A binder for this site on a tetratricopeptide repeat protein from Cyanophyceae had to cover a chemically mixed surface. Helices presented leucines and a tyrosine among small polar side chains and several acids, so burying the greasy groups also meant accommodating their polar and charged neighbors. All structures and binding effects described here were computed, not measured.

Target sequence: MRLKLLGDKHPDVATSLNNLAGLYRSQGRYDEAEVLLKQALEMSQNLLGNKHPSVANGFNNLALLYNIQGRYEEAEPLYKHALEMFQKLLGNEHPSVATSLFNLGTLYQKQKNYPQAETAYRQALAITNIKLGPSHPLTSKIQGWLNSLPKPSN

Starting design, a 64-residue minibinder: SDDELFDALLAGAQFESEEARRRQKRYLMRLFEAFEELYRRNPNPSKEEIARVGRRIEEEARAE

In silico complex, binder last:
Amino acid sequence: MRLKLLGDKHPDVATSLNNLAGLYRSQGRYDEAEVLLKQALEMSQNLLGNKHPSVANGFNNLALLYNIQGRYEEAEPLYKHALEMFQKLLGNEHPSVATSLFNLGTLYQKQKNYPQAETAYRQALAITNIKLGPSHPLTSKIQGWLNSLPKPSN
Amino acid sequence: SDDELFDALLAGAQFESEEARRRQKRYLMRLFEAFEELYRRNPNPSKEEIARVGRRIEEEARAE
């Protein structure tokens, strides 16, 4: 595959593979989705290098698929890698960082690691309240998940 | 239709040329058709069978 075919327009090629993977994921066809997400990620890495937001998004998408399947040991390092990439590339208060933190929070909550889930959700809310506003759908969604956590006992 | 589905999957994407768009559309269509054919032959295919199909289609697309 030629590198020069991959200017500003070729991240969109990986996007189409991600979209098809999303279709299979919505149908519960997780093995097809995984194949497509890995192909999209490899394409992004080869074309854009490992220091690009599209590659971080690819890791995040693969982690989400594993998270849905209860494959937490495989999901966590991918989510953390995507988070670190977004922080370095886009800054600690970028909405993509908030989305990554939210995703990690849902993983921790599924593992019943409620203290880490709460920390992740609160960090994500701090970003989305400022950058998107308290009425934004993502802010409301994260607040709902935070509210669903068990309260600490007195 | 499947054609409309694949056009929708490509919507919002930008390509260097219409030829590049057609190549990506064909690639998506081949992947979809190959997975559906696998399921018609074997309603419970293994992860390895699915991965092998995906690799085959990717290799064929590169050979174009």

In the starting model, the binder's first helix lay against target Asn19, Leu20 and Leu23, and the following loop met target Asp12. Its second helix ran from target Val13 and Ser16 across the leucines to Tyr24 and Arg29, while its third faced target Asp31, Glu32 and Gln39. Each round applied swaps to the binder in the best design so far, and only swaps that improved on that design were carried forward.

## Round 1: L5F+Q14E

Should L5F+Q14E be adopted, the prediction ran, the target would be held more tightly. In the first helix, binder Phe5 rested on target Leu23 as Leu5 had, perhaps offering it a broader nonpolar face. In the loop, the backbone hydrogen bond from binder position 14 moved from target Asp12 to His10, although the new acid sat near Asp12's like charge. Binder Glu36 also gained a hydrogen bond to target Tyr24. Neither swap could be credited alone, and both were kept.

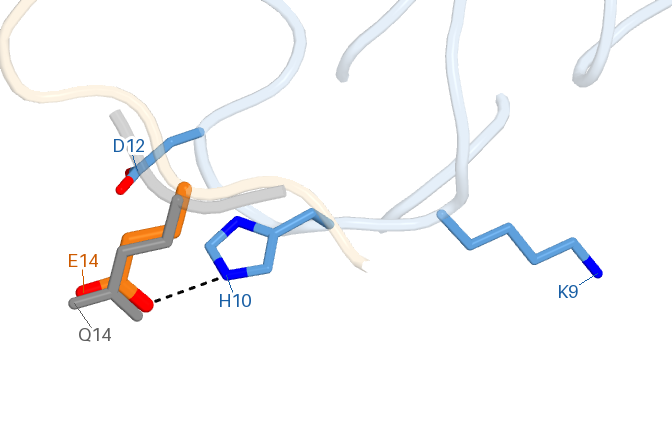
Q14E beside target Lys9, His10 and Asp12, with the old side chain gray, the new one orange and target residues blue. Each close-up shows one of several predicted models, with close polar atoms joined by dashes; the discussion ignores those that don't recur across predictions.

## Round 2: E16K+A20T

With the best design so far as the baseline, E16K+A20T sharply lowered predicted affinity. Binder Glu16, in the loop, had grazed target His10, whereas Lys16 lay against target Asp8. In the second helix, Thr20 reached target Leu6, where Ala20 had had no steady partner. These added contacts did not explain the loss.

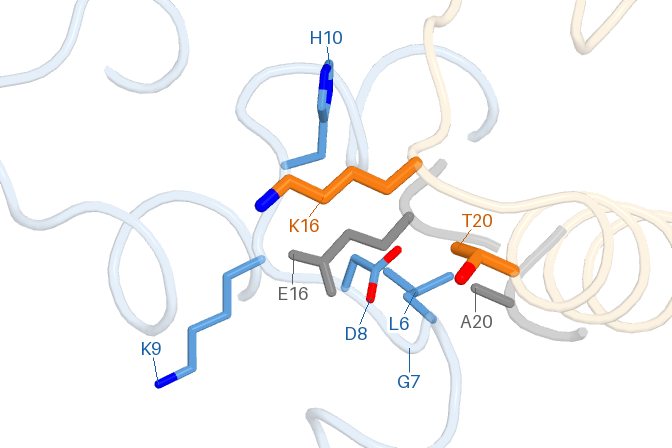
E16K+A20T near target Leu6, Asp8 and His10.

## Round 3: E16A+I50F

The short version for E16A+I50F: much worse predicted binding, with no reliable modelled complex. Binder Glu16 had only brushed target His10, but Ile50, in the third helix, had fitted against target Asp31 and Glu32. A rigid ring may have been too bulky there, though the lost loop acid could also have mattered.

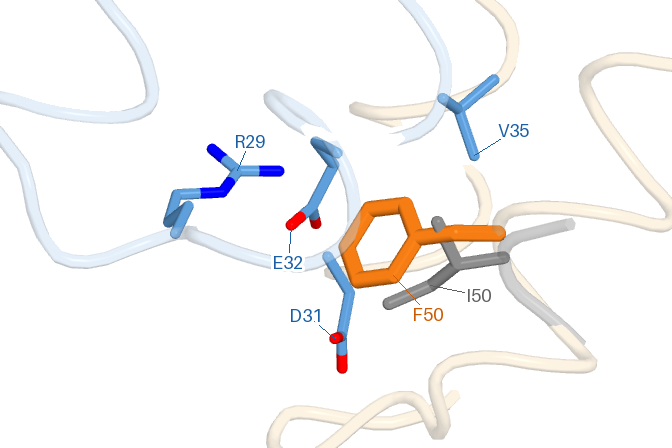
I50F overlaid on the earlier pose, near target Asp31 and Glu32.

## Round 4: A13Q+A61L

Had A13Q+A61L been adopted, the predicted hold on the target would have been far weaker. Binder Ala13, in the loop, had sat against target Thr15, and Ala61, in the third helix, had just reached target Leu5. Both swaps enlarged a small side chain, but without a trustworthy placement for the variant, the cause stayed open.

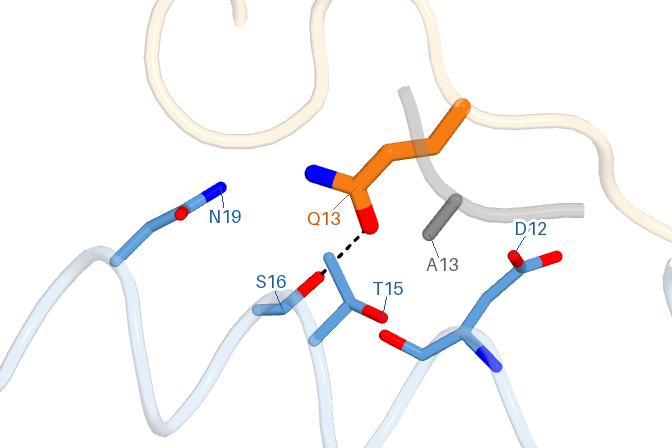
A13Q near target Asp12, Thr15, Ser16 and Asn19.

## Round 5: F35Q+R62I

Against the best design so far, F35Q+R62I cut computed affinity steeply and left the binding position uncertain. Binder Phe35, in the second helix, had nestled among target Tyr24, Glu32, Val35 and Leu36, while Arg62, near the chain's end, had leaned on target Leu5. Replacing a well-surrounded ring with a polar amide seemed the likelier cause, though it was not tested separately.

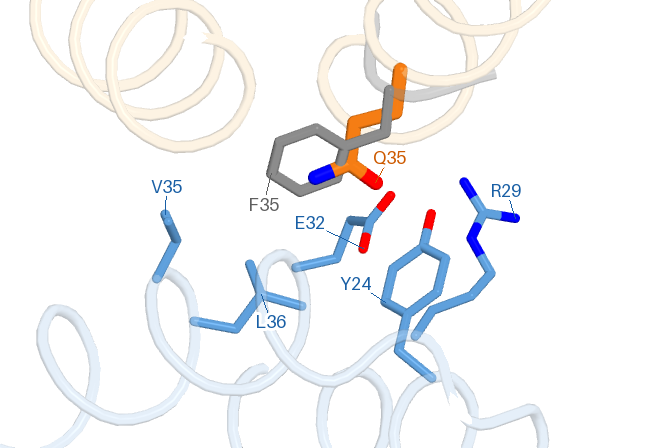
F35Q overlaid on the earlier pose, among target Tyr24, Glu32, Val35 and Leu36.

## Round 6: E58L

In short, E58L meant better predicted binding. Binder Glu58, in the third helix, had placed its negative charge close to target Glu42. Leu58 carried no charge and settled against target Gln39. Relief of repulsion, together with that nonpolar packing, probably accounted for the gain, and the swap joined the best design so far.

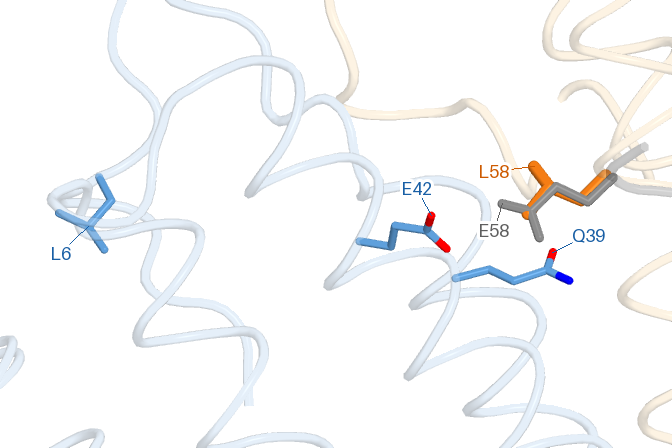
E58L beside target Gln39 and Glu42.

## Round 7: R62K

If R62K were adopted, the model suggested, the target would be held about equally tightly. With the acid at binder position 58 gone, binder Arg62 now formed a salt bridge with target Glu42, and Lys62 formed it too. Either positive group apparently served, and arginine stayed.

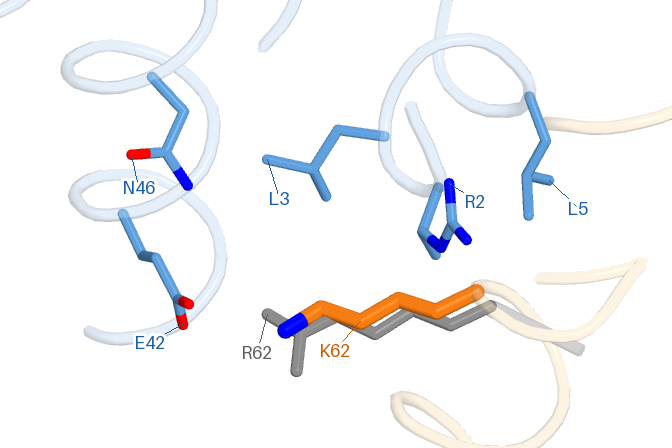
R62K near target Glu42 and Asn46.

## Round 8: E16D

Relative to the best design so far, E16D kept predicted affinity near baseline. Binder Glu16 had no consistent partner in this model, and Asp16 only skimmed target Arg2. Shortening the side chain while keeping its charge seemed to matter little at this peripheral loop position, so glutamate remained.

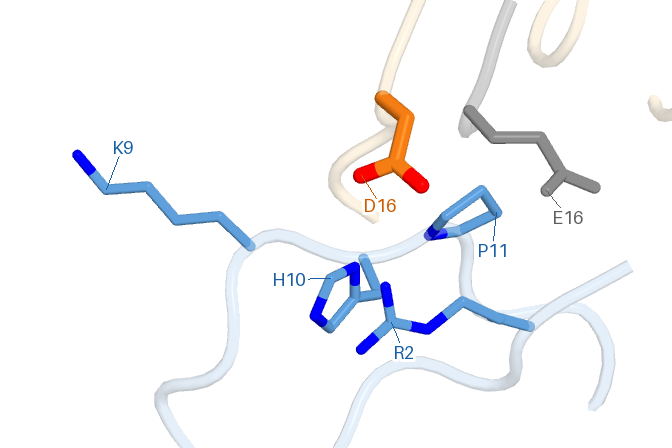
E16D near target Arg2, Lys9 and His10.

## Round 9: Q24L

The brief verdict on Q24L: far worse computed binding. Binder Gln24, in the second helix, had hydrogen-bonded to target Ser16. Leucine's side chain could not do so and lay against target Val13 instead. The binder shifted, losing the backbone hydrogen bond from its Leu9 to target Asn19 and the packing of its Leu28 on target Ser16. The amide had probably helped hold the surrounding contacts in register.

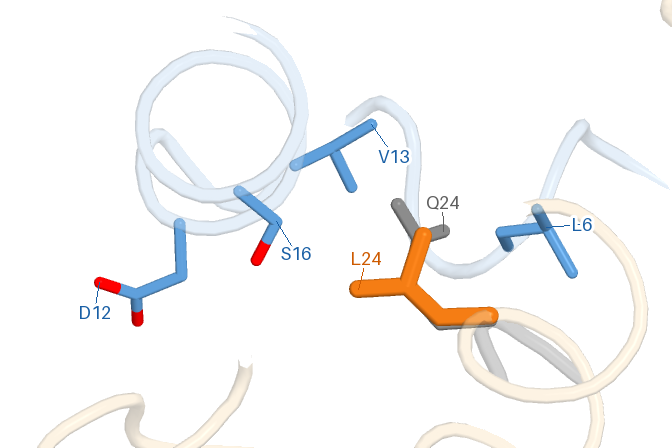
Q24L near target Val13 and Ser16, with the old binder overlaid on the new pose.

## Round 10: A13K

Were A13K adopted, the expected grip on the target would be much weaker. Binder Ala13 had made only glancing contact with target Asp12. Lys13 lay along target Asp12 and Thr15, and binder Phe15 newly met target Val13. The contacts offered no clear explanation, and bringing a base near an acid had evidently not been enough.

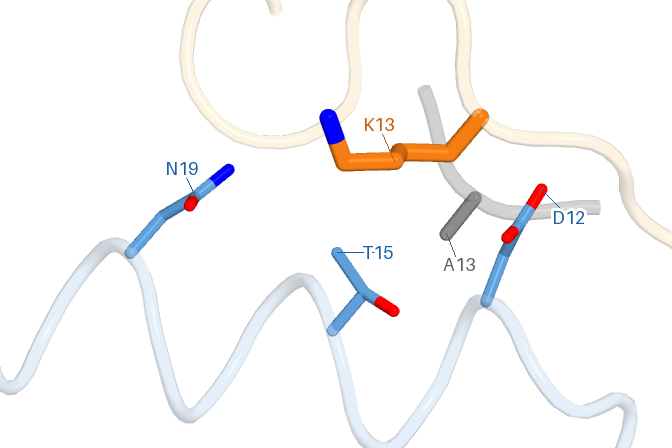
A13K beside target Asp12, Thr15 and Asn19.

## Round 11: G12K+F32K

Starting from the best design so far, G12K+F32K greatly reduced modelled affinity. Binder loop position 12 lacked a steady partner before and after. In the second helix, binder Phe32 had packed against target Tyr24, which Lys32 scarcely reached. Binder Phe6 gained contact with target Leu20, but binder Leu9, Phe35 and Glu36 lost their respective links to target Asn19, Val35 and Tyr24. A charge may have disturbed this nonpolar patch, or losing glycine may have strained the loop.

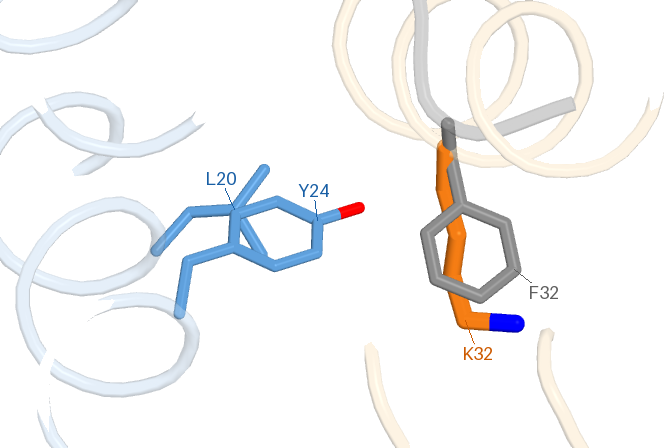
F32K near target Leu20 and Tyr24.

## Round 12: Y27L+L28H

Y27L+L28H, in brief: much poorer modelled binding. In the second helix, binder Tyr27 had packed against target Leu17 and Met43 and hydrogen-bonded to target Gln39, while Leu28 had covered target Ser16 and Leu17. The variant sat differently, with both new residues against target Asp12 and His28 also hydrogen-bonding to it and touching target Thr15. The new contacts apparently could not replace the packing around target Leu17.

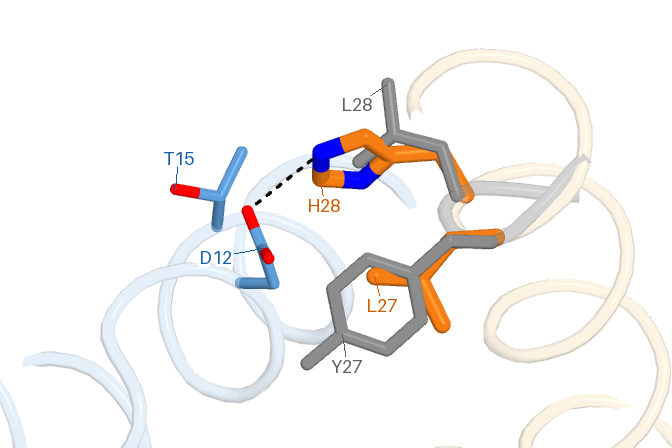
Y27L+L28H near target Asp12 and Thr15, with the old binder overlaid on the new pose.

## Round 13: A11L+L28H

Adopting A11L+L28H would, by the computation, have left the target far more loosely held. Binder Ala11, in the loop, had grazed target Asn19, and Leu11 found no lasting contact. Binder His28 again lay against target Asp12 in an altered pose, away from target Ser16 and Leu17. The recurrence suggested that a polar ring was a poor substitute for this leucine, although L28H was never tried alone.

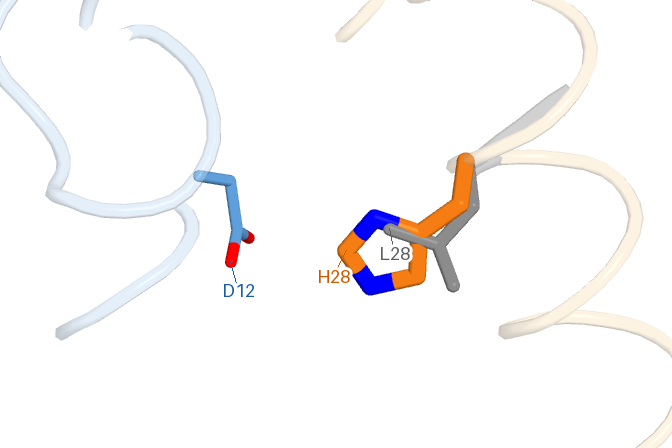
L28H beside target Asp12, with the old binder overlaid on the new pose.

## Round 14: F35V+Y39E

Compared with the best design so far, F35V+Y39E lowered predicted affinity heavily and yielded no dependable complex. Both swaps removed rings from the second helix: binder Phe35 had spanned target Tyr24, Glu32, Val35 and Leu36, and binder Tyr39 had lain against target Arg29. Valine was nonpolar but perhaps too small. With round 5, this hinted that position 35 needed a large hydrophobic group, though both tests included another swap.

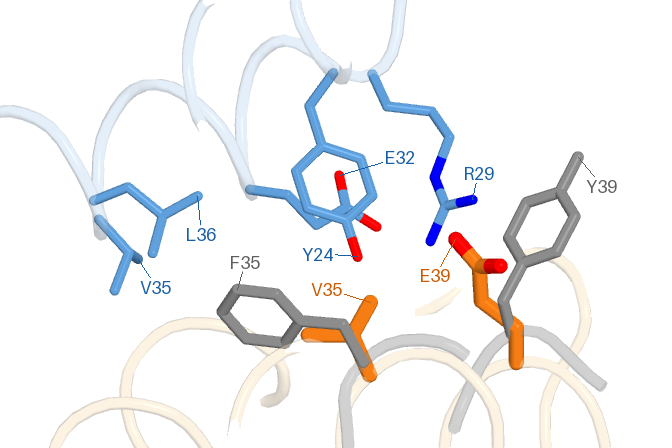
F35V+Y39E overlaid on the earlier pose, near target Tyr24, Arg29, Val35 and Leu36.

## Round 15: Q24D+E36Q

The summary for Q24D+E36Q: far weaker predicted binding, and no convincing placement on the target. Binder Gln24 had hydrogen-bonded to target Ser16, which a shorter aspartate might not reach. Farther along the helix, binder Glu36 had hydrogen-bonded to target Tyr24 and paired with target Arg29, a salt bridge that neutral glutamine could not make. Either change could have been responsible.

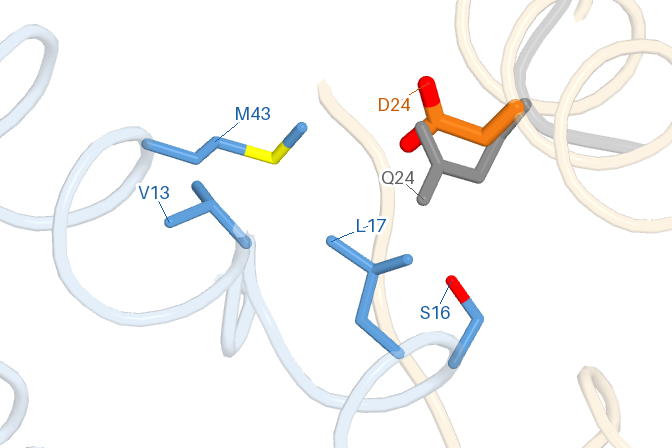
Q24D overlaid on the earlier pose, near target Val13, Ser16 and Leu17.

## Round 16: Q24K

Should Q24K be adopted, the model indicated, the target would be held much more weakly. No credible pose emerged to show what replaced the hydrogen bond between binder Gln24 and target Ser16. Leucine, aspartate and lysine had now all appeared here in much poorer designs, suggesting that the spot suited a neutral amide of glutamine's length.

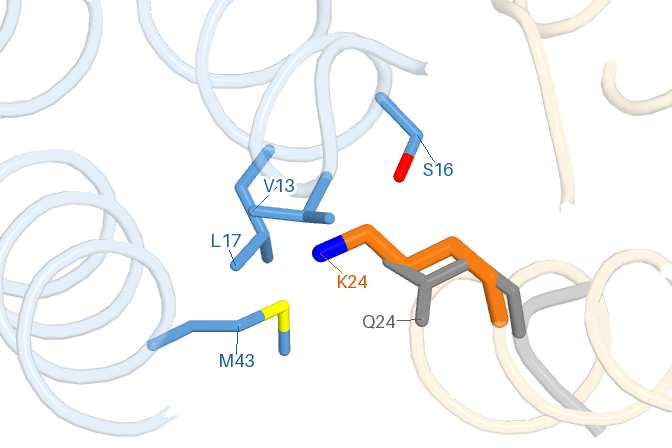
Q24K overlaid on the earlier pose, near target Ser16, Leu17 and Met43.

## Round 17: A13E+M29R

Taking the best design so far as the baseline, A13E+M29R raised predicted affinity, and both swaps were kept. Where binder Ala13 had just brushed target Asp12, Glu13 packed against target Val13 and Ala14 and hydrogen-bonded to the backbone of target Thr15 and Ser16 and to the Ser16 side chain. Binder Leu10 gained contact with target Ser16, and binder Phe32 moved from target Tyr24 to Leu20. Binder position 29, in the second helix, had no steady partner as either residue.

Backbone NH groups near the start of a helix often welcome a carboxylate, which could explain why glutamate fared differently from lysine or neutral glutamine. The contacts pointed to Glu13, but a contribution from M29R could not be excluded.

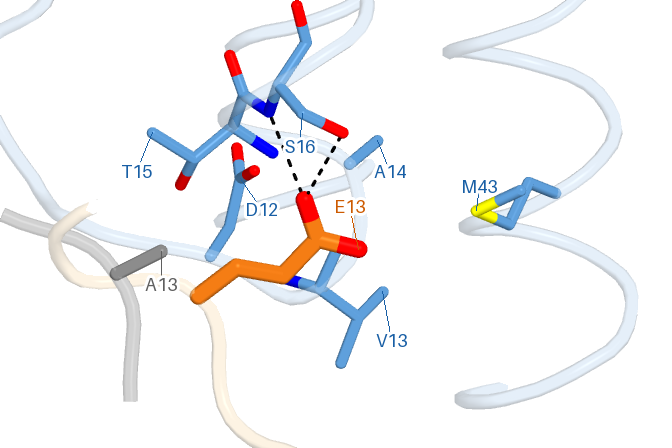
A13E beside target Val13, Ala14, Thr15 and Ser16.

## Round 18: Y27I

The short version for Y27I: much worse expected binding, with the pose unresolved. Binder Tyr27 had combined packing on target Leu17 with a hydrogen bond to target Gln39. Isoleucine, like the leucine of round 12, lacked both the ring and the hydroxyl, so either feature, or both, may have mattered.

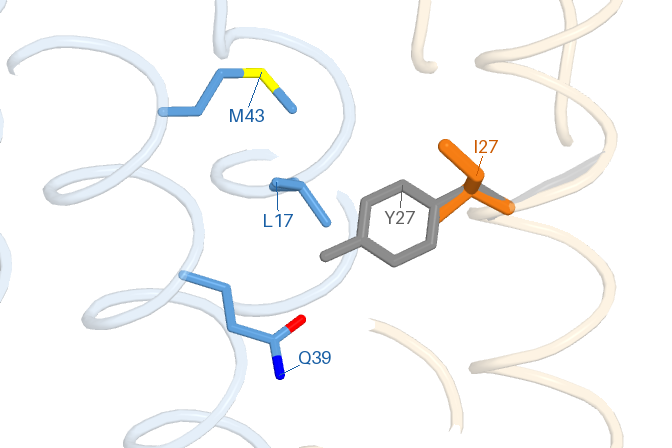
Y27I overlaid on the earlier pose, near target Leu17, Gln39 and Met43.

## What this target wants

The best design overall came from round 17 and carried L5F+A13E+Q14E+M29R+E58L. It was predicted to bind far better than the start, with a confidently modelled interface.

Final design: SDDEFFDALLAGEEFESEEARRRQKRYLRRLFEAFEELYRRNPNPSKEEIARVGRRILEEARAE

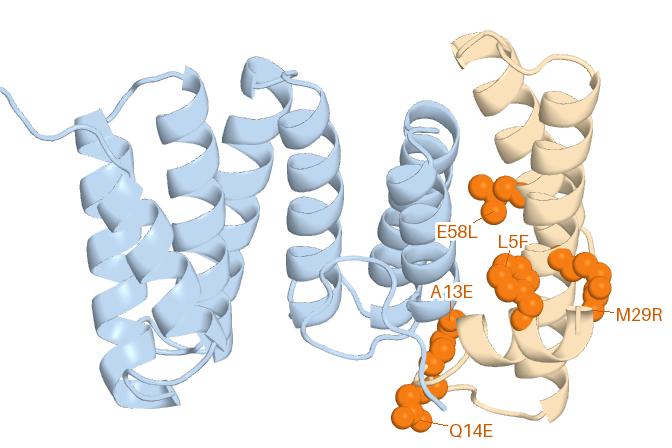
The whole final complex, with the target pale blue, the binder pale orange and side chains that differ from the start as orange spheres.

The predictions favored a nonpolar center, with binder Phe5, Leu9, Leu28, Leu31 and Phe32 covering target Leu17, Leu20, Leu23 and Leu36, and a large ring at binder position 35 beside target Tyr24 and Val35. Around it they favored specific polar partners: binder Gln24 for target Ser16, binder Tyr27 for target Gln39 and, on evidence from paired swaps, binder Glu13 for the backbone of target Thr15 and Ser16 and binder Glu36 for target Tyr24 and Arg29. Near target Glu42, they preferred leucine to an acid at binder position 58 and accepted either arginine or lysine at 62.

The predictions argued most directly against replacing binder Gln24 or Tyr27 and against lysine at binder position 13. Less directly, they warned against polar or smaller residues at binder positions 28, 32 and 35, and against extra bulk at 50.